The target is a bacterial DUF2283 domain-containing protein.

Target sequence: MKLTYDPRHNIAYLRLHEKTEQVDTIRVSDEMNVDIAPDGTVYGIELLNANAQLEVEDDGNLVVINEELGQRQELPLGVREGSAEYKDEQKPKP

Starting minibinder sequence: DILRNANKGDNMKLEVKSKGRPILTLDVIMVSQTYDKKKDTVYYYFDLTKISYLDDDGKTKEIKASQIIELDVPLN

Predicted structure:
Amino acid sequence: MKLTYDPRHNIAYLRLHEKTEQVDTIRVSDEMNVDIAPDGTVYGIELLNANAQLEVEDDGNLVVINEELGQRQELPLGVREGSAEYKDEQKPKP
Amino acid sequence: DILRNANKGDNMKLEVKSKGRPILTLDVIMVSQTYDKKKDTVYYYFDLTKISYLDDDGKTKEIKASQIIELDVPLN
Repeated sequence: MKLTYDPRHNIAYLRLHEKTEQVDTIRVSDEMNVDIAPDGTVYGIELLNANAQLEVEDDGNLVVINEELGQRQELPLGVREGSAEYKDEQKPKP
Repeated sequence: DILRNANKGDNMKLEVKSKGRPILTLDVIMVSQTYDKKKDTVYYYFDLTKISYLDDDGKTKEIKASQIIELDVPLN
């Protein structure tokens, strides 16, 4: 499970499954798409307008909860950007 | 450590949070864990049973699932 962020398009993608098969993309909200195979396997979740939805630099955390024990643990989710070669990542120096 | 102490078959939730609220919740069952010494990372494998999200009206919607997902947690 990996969360990646493409700053060029401001899109985050939560990848749940590595295999590439024929998938349908289902728009479940204005800011969320789900890639799902005919057998019901969810390959990924696309988050549009991601910097407004995710606090990528502050609080992009995974919260693990055991409901039976009432315990919670926070883990960094590890957001990765798309291409590093685009100018938005680094300003050109004169 | 909730993940390290989880037993096979435990029902758990994984929440992807934005400040102030979860945007996605994954209902999972612990299956197994493995350690990758090269990356110093524990890999947890879950059976994903349900994905919950908020629609544009703030209502909770659900997608039923049945699949293995992997979570990697670096030890340091």

Every structure and outcome here is predicted by computation, and none has been measured.

The first design swaps the binder's Asp56 to Ala and Ile63 to Met. Asp56, in a loop, rests on the target's Ser29 and Asp30 and hydrogen-bonds to the latter's backbone, while Ile63, in strand 4, meets target Val34. The design ranks worse than the start. Ala56 has no steady partner and Met63 only grazes the target, so either loss could be responsible.

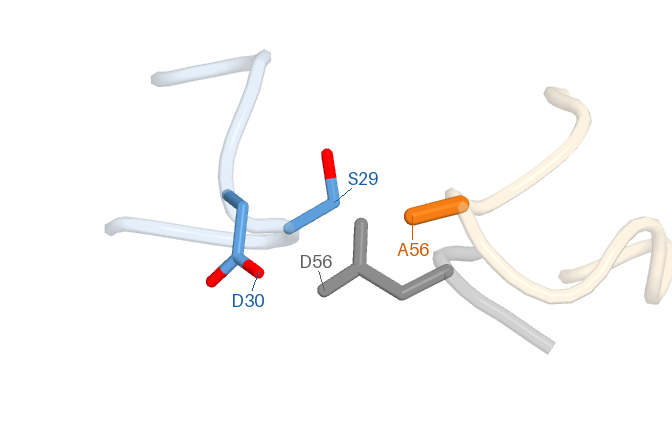
Asp56 to Ala beside target Ser29 and Asp30, with the old side chain gray, the new one orange and target residues blue. Throughout, dashed lines are the polar contacts of just the one model drawn; a bond that most other predictions lack is treated as absent in the text.

Working from the start again, the next design takes Ser18 to Leu, Ile63 to Phe, Ile68 to Met and Leu71 to Tyr. Ser18 hydrogen-bonds to the backbone of target Gln53, Ile63 and Leu71 touch target Val34 and Leu62, and Ile68 is peripheral. The ranking is about the same, so the start stays. Leu18 trades its bond for contact with target Leu3 and Leu54. Both new rings keep their predecessors' partners, suggesting room for larger hydrophobic groups.

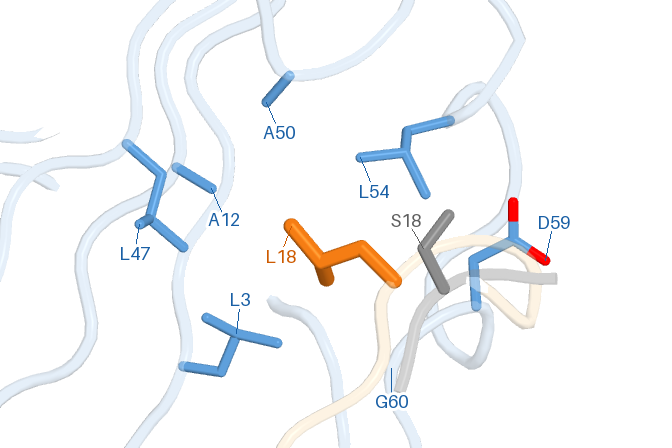
Ser18 to Leu near target Leu3 and Leu54, with the old binder laid onto the new pose.

Leu14 to Asp, Glu15 to Ser, Lys19 to Leu and Ile23 to Tyr come together. The original residues lie against the target's Val64, Ile65, Glu55 and Leu54, respectively. This design ranks far worse. It cannot be placed reliably on the target, so its contacts are unknown, though a charge facing hydrophobic target Val64 is a plausible cost.

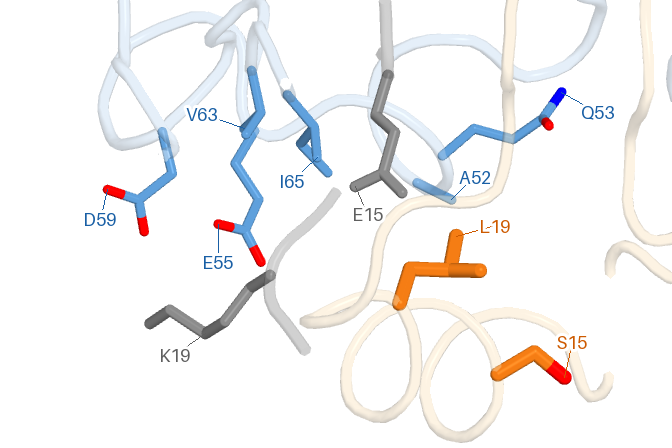
Lys19 to Leu and Glu15 to Ser, laid onto the earlier pose near target Glu55, Val63 and Ile65.

Another design combines Ile2 to Val, Leu14 to Glu, Lys17 to Ile and Gln67 to Arg. Ile2 lies along target Gln71 to Gln73, Leu14 and Lys17 touch target Val64 and Val63, and Gln67 hydrogen-bonds to the backbone of target Val42. It ranks worse. Glu14 leaves target Val64 for Met1, and positions 2 and 67 lose their hydrogen bonds. An acid at 14 is again a suspect, but not the only one.

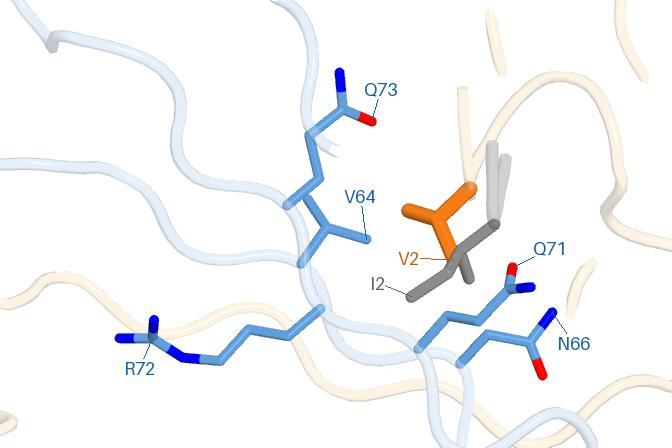
Ile2 to Val among target Asn66, Gln71, Arg72 and Gln73.

Lys64 to Ser changes a residue in the binder's strand 4 that has no lasting contact with the target. The ranking hardly moves. Serine finds no partner either, which probably explains the indifference.

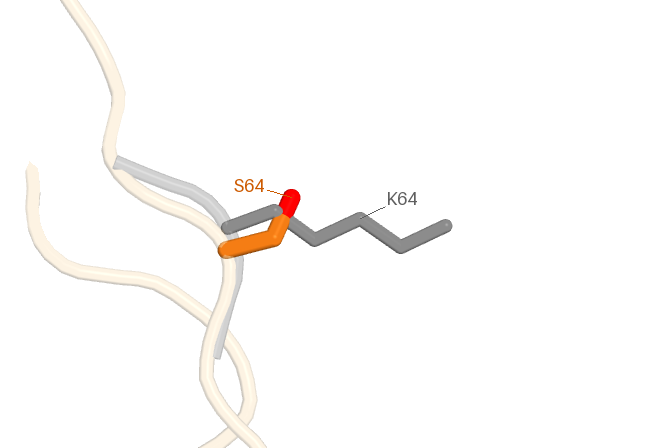
Lys64 to Ser, with no target residue close enough to draw.

Next come Asp10 to Ala, Leu48 to Gly, Ile63 to Gln and Glu70 to Ala. Asp10 and Leu48 only brush the target, Ile63 sits on target Val34, and Glu70 pairs backbones with target Met1. The result ranks worse. Ala70 keeps that pairing, but Gln63 shifts to target Ile36. Losing the Val34 contact may hurt, and glycine could also loosen the binder's strand 3.

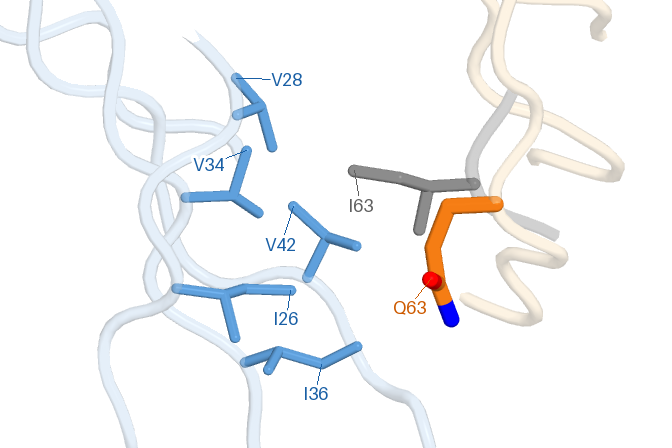
Ile63 to Gln near target Val34, Ile36 and Val42.

The following design swaps Leu3 to Ile, Asp10 to Pro, Leu14 to Phe and Leu26 to Met. Leu3 and Leu14 share target Val64, while the other two scarcely reach the target. It ranks about level with the start and is set aside. Phe14 spreads across target Met1, Leu62 and Val64, and Met26 reaches target Met1 and Leu14. Losses elsewhere, including Lys17's backbone bond to target Asn61, may offset the added packing.

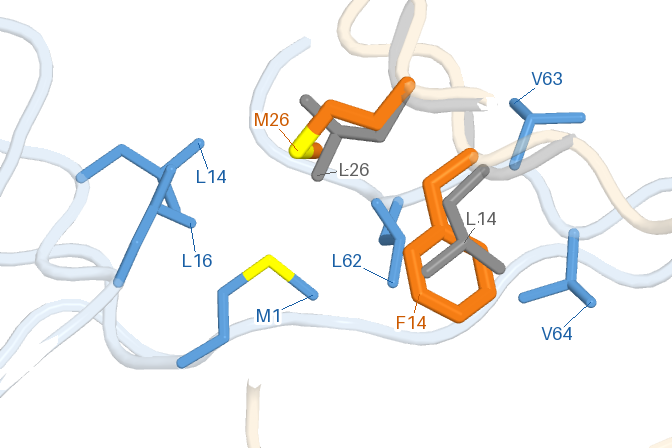
Leu14 to Phe and Leu26 to Met with target Met1, Leu14, Leu62 and Val64.

Ile2 to Arg, Ser18 to His, Leu24 to Lys and Val73 to Leu form the next set. Ile2 and Ser18 hydrogen-bond to target Gln73 and Gln53, Leu24 nestles against target Met32 and Ile45, and Val73 skims target Leu75. The set ranks worse, and no dependable pose emerges. Lysine seems a poor match for Leu24's oily surroundings, although its effect cannot be separated from the others.

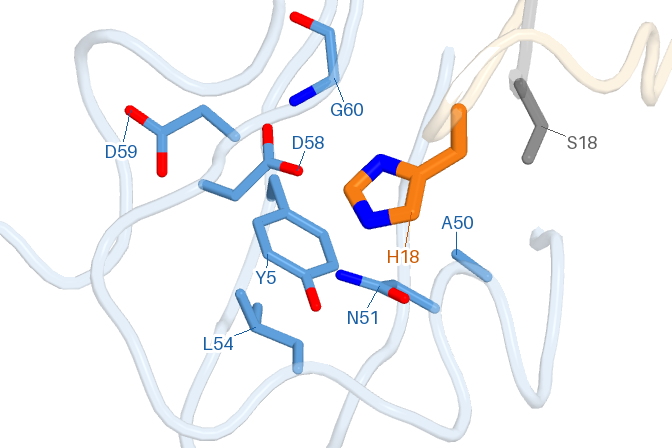
Ser18 to His with target Asn51, Leu54 and Asp58.

Val16 to Leu adds one carbon to a residue in the binder's strand 1 that touches target Leu77. This design ranks better and becomes the running best. Leu16 now contacts target Leu54 and Gly60. Further along the strand, Asp10 gains a hydrogen bond to target Asn66, and Asn11 pairs backbones with target Glu67. The longer side chain probably fills this hydrophobic spot better and may help seat the strand.

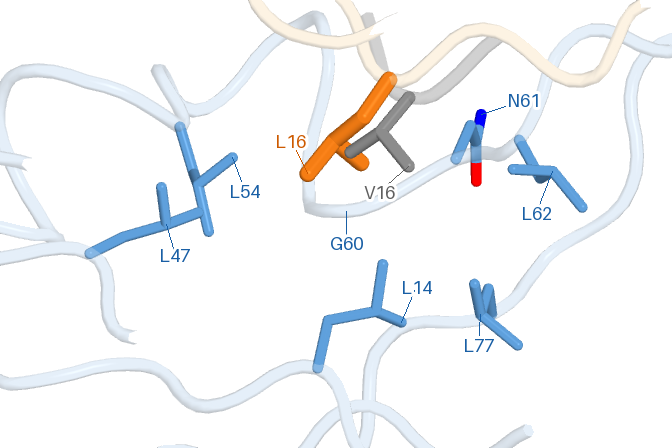
Val16 to Leu among target Leu54, Gly60, Leu62 and Leu77.

With Leu16 in place, the next swaps are Lys13 to Ile and Tyr53 to Ile. Lys13 forms a salt bridge with target Glu67 and a backbone bond with target Ile65, while Tyr53 covers target Val28 and Met32. The ranking is essentially unchanged, and neither swap is kept. The isoleucines preserve the packing and the backbone bond, so the salt bridge and the aromatic ring look dispensable here.

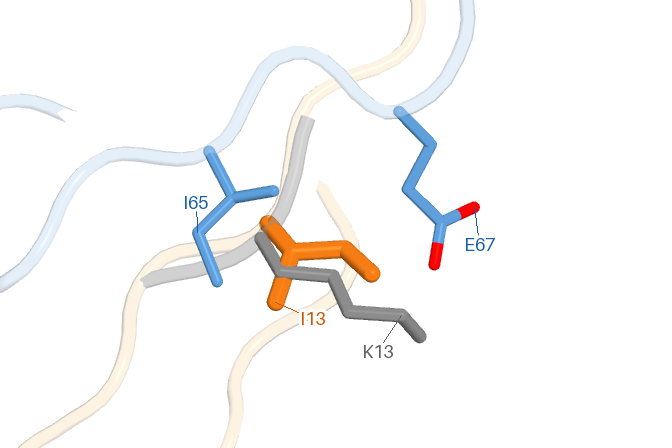
Lys13 to Ile beside target Ile65 and Glu67.

Lys13 to Ser is then paired with Lys17 to Pro. Lys13 bridges to target Glu67, and Lys17, just past strand 1, leans on target Val63 near the like charge of target Arg72. The pair ranks better, and both swaps carry forward. Ser13 retains only its backbone bond, while Pro17 meets the target's Leu3, Gly60 and Asn61 and bonds through its backbone to target Glu55. Proline may help by shaping the loop and removing a repulsion.

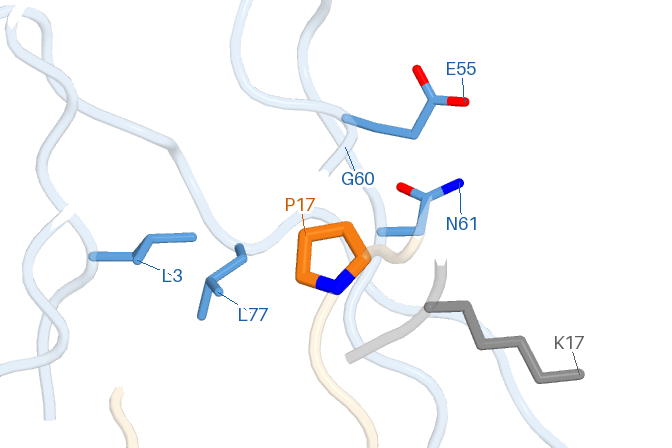
Lys17 to Pro near target Leu3, Glu55, Gly60 and Asn61, with the old binder laid onto the new pose.

Ser13 to Lys reverses one of those swaps, replacing a residue whose only contact is its backbone bond to target Ile65. The reversal ranks worse. The salt bridge to target Glu67 returns, but Pro17 loses target Leu3 and Gly60, and the binder's Leu3 loses a bond to target Gln73. Serine is thus preferable in this background, perhaps through its effect on how neighboring segments sit.

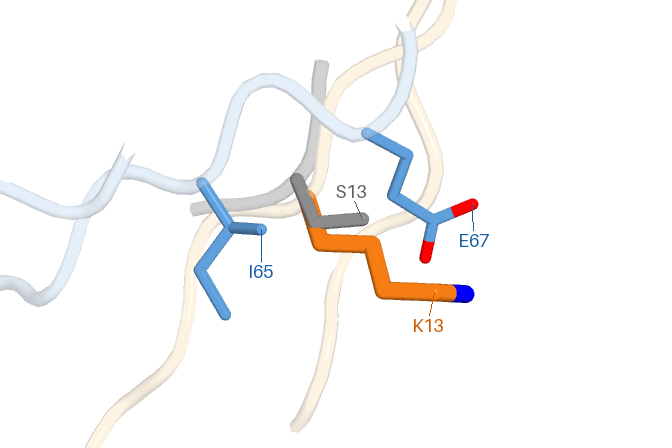
Ser13 to Lys beside target Ile65 and Glu67.

Keeping Ser13, the next design takes Ile2 to Lys and Glu15 to Gln. Ile2 touches target Val64 and Gln71 to Gln73, while Glu15 rests on target Ile65 and pairs backbones with target Val63. It roughly ties with the running best, which stays. Lys2 adds a hydrogen bond to the backbone of target Arg72, and Gln15 keeps its pairing. Both give up some packing, so gains and losses may cancel.

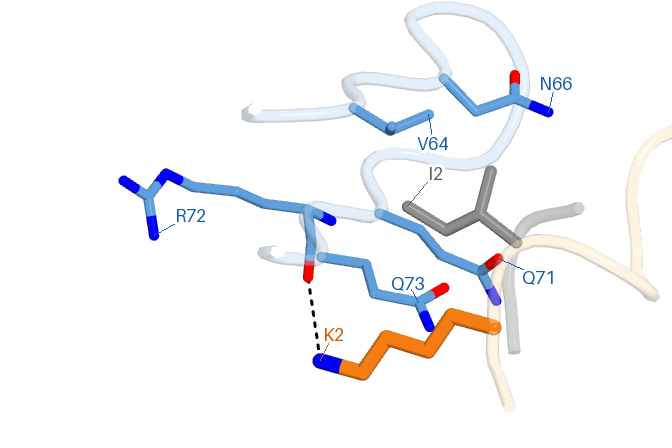
Ile2 to Lys near target Val64, Gln71, Arg72 and Gln73.

Ile2 to Lys and Glu15 to Gln appear again, now with Ser13 to Lys and Ile69 to Met. Ile2 lies along target Gln71 to Gln73, Ser13 and Glu15 pair with target Ile65 and Val63, and Ile69, in strand 4, touches target Leu16. The combination ranks better and takes over as the running best. Met69 settles against target Met1, Lys2 bonds to target Arg72, and Lys13 regains its salt bridge. Since the other swaps were neutral or harmful earlier, flexible Met69 is the likeliest contributor, but it is never tested alone and may depend on them.

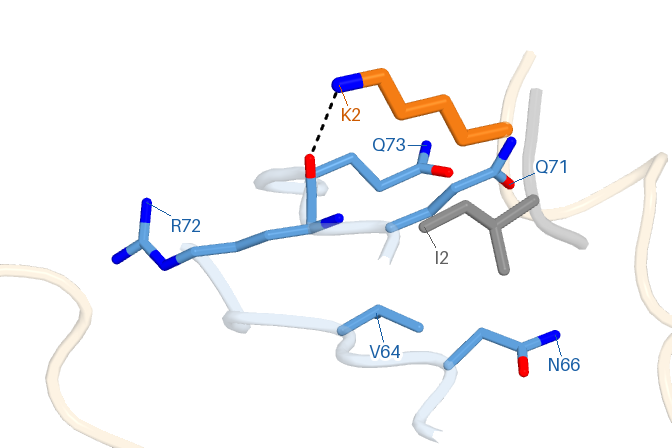
Ile2 to Lys with target Asn66, Gln71, Arg72 and Gln73.

On that base come Leu3 to Tyr, Asp10 to Gln, Leu16 to Ile and Ile68 to Glu. Leu3 and Asp10 hydrogen-bond to target Gln73 and Asn66, Leu16 now sits against target Leu14 and Leu62, and Ile68 remains peripheral. This one ranks worse. Tyr3 has no steady contact, neighboring Lys2 loses its hydrogen bonds, and Ile16 loses target Leu62. Like valine, isoleucine branches close to the backbone, which may suit position 16 less well.

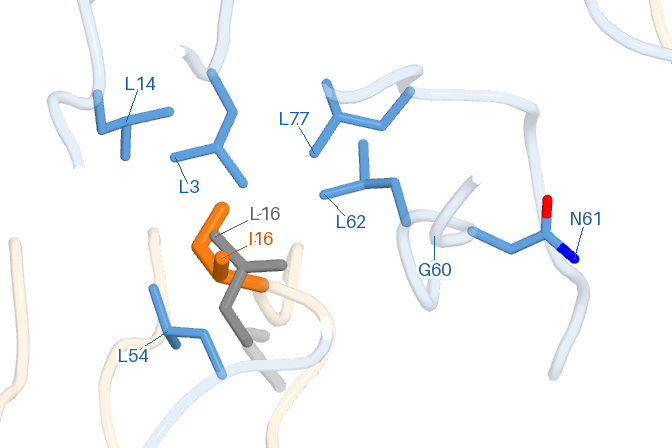
Leu16 to Ile among target Leu14, Leu54 and Leu62.

Another design makes the swaps Asn5 to Leu, Asn11 to Ser, Met12 to Phe and Pro17 to Gly. Asn5 is at the fringe, Asn11 bonds to target Glu67 and Glu68, and Met12 and Pro17 touch target Asn66 and Leu54. It ranks worse than the running best. Ser11 and Phe12 stay engaged, but Gly17 makes only glancing contact. A floppier loop is one possible cause.

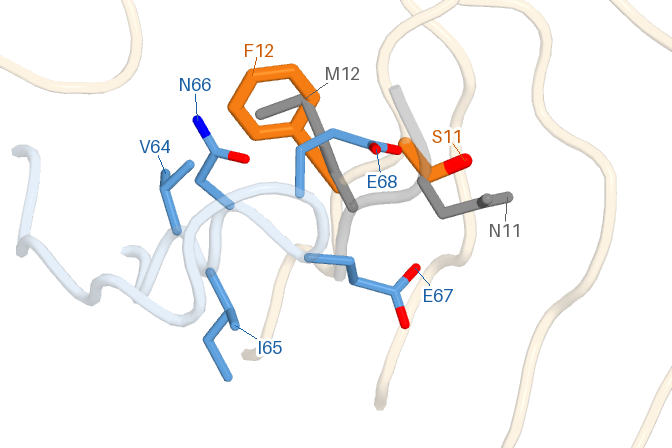
Asn11 to Ser and Met12 to Phe along target Val64 to Glu68.

Asn7 to Glu comes with Leu14 to Val. Asn7 has no regular partner, whereas Leu14 lies on target Leu62 and Val64. The pair ranks worse. Glu7 stays unengaged and Val14 keeps both partners, so these contacts do not explain the drop. Elsewhere, Lys2 loses its bond to target Arg72 and Pro17 leaves target Leu54.

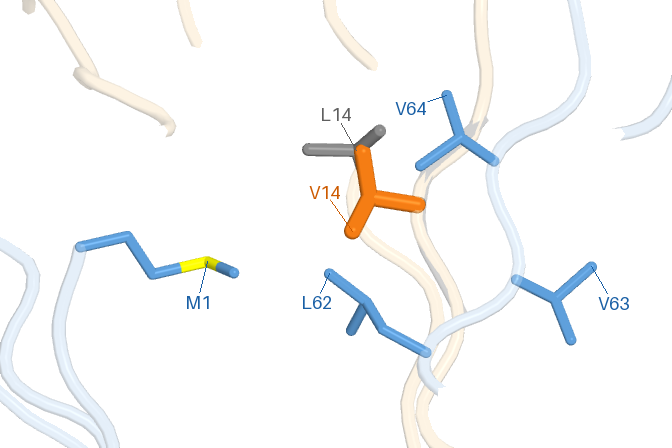
Leu14 to Val beside target Leu62 and Val64.

Asn5 to Leu, Met12 to Ser, Asp55 to Ser and Asp56 to Lys are made together. Asn5 and Asp55 hardly meet the target, Met12 touches target Asn66, and Asp56 holds target Ser29 and Asp30. The design ranks worse. Leu5 gains packing on target Val64, Gln73 and Leu75, and Lys56 forms a salt bridge with target Glu31. These gains apparently cannot repay the lost hydrogen bonds at positions 2 and 56 and the thinner contact at 12.

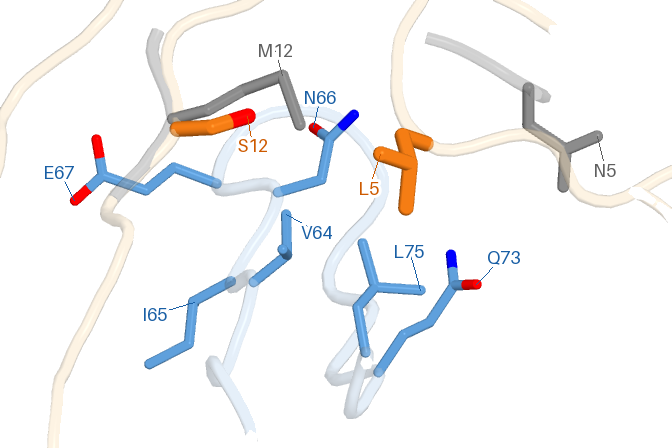
Asn5 to Leu and Met12 to Ser near target Val64, Asn66 and Leu75, with the old binder laid onto the new pose.

The best design overall carries Ile2 to Lys, Glu15 to Gln, Val16 to Leu, Lys17 to Pro and Ile69 to Met. It ranks far better than the start, and its interface is predicted with confidence.

Final sequence: DKLRNANKGDNMKLQLPSKGRPILTLDVIMVSQTYDKKKDTVYYYFDLTKISYLDDDGKTKEIKASQIMELDVPLN

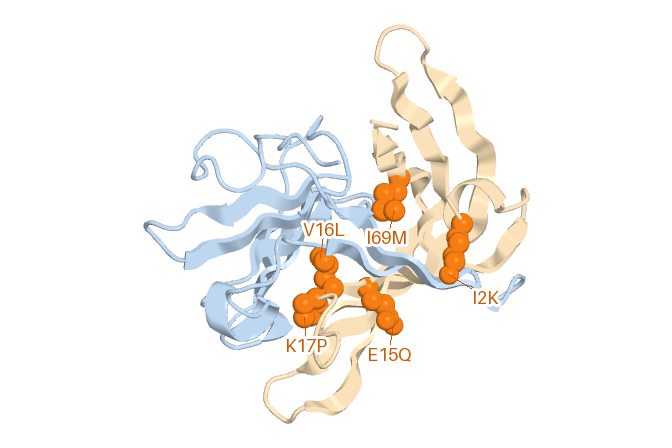
The final complex, with the target pale blue, the binder pale orange and side chains that differ from the start as orange spheres.

For this target, the predictions favor a binder whose strand 1 pairs backbones with target Glu67, Ile65 and Val63 through positions 11, 13 and 15. Side chains at 13 and 15 can vary, with the better choice at 13 apparently depending on context. Position 14 seems to need a sizable hydrophobic group, Leu or Phe, over target Leu62 and Val64. Leucine at 16 is the clearest single gain, and proline at 17 and methionine at 69 each belong to an improving combination.

Around that strand, the better-ranked models keep hydrophobic residues at binder positions 24, 51, 53 and 63 against the target's Val28, Met32, Val34, Val42 and Ile45. They also keep hydrogen bonds from the binder's N-terminal loop, Asp56 and Gln67. The things to avoid, inferred mostly from grouped swaps, are charges at 14 or 24, glycine at 17 or 48, losing contact with target Val34, and adding a salt bridge at the expense of existing packing and hydrogen bonds.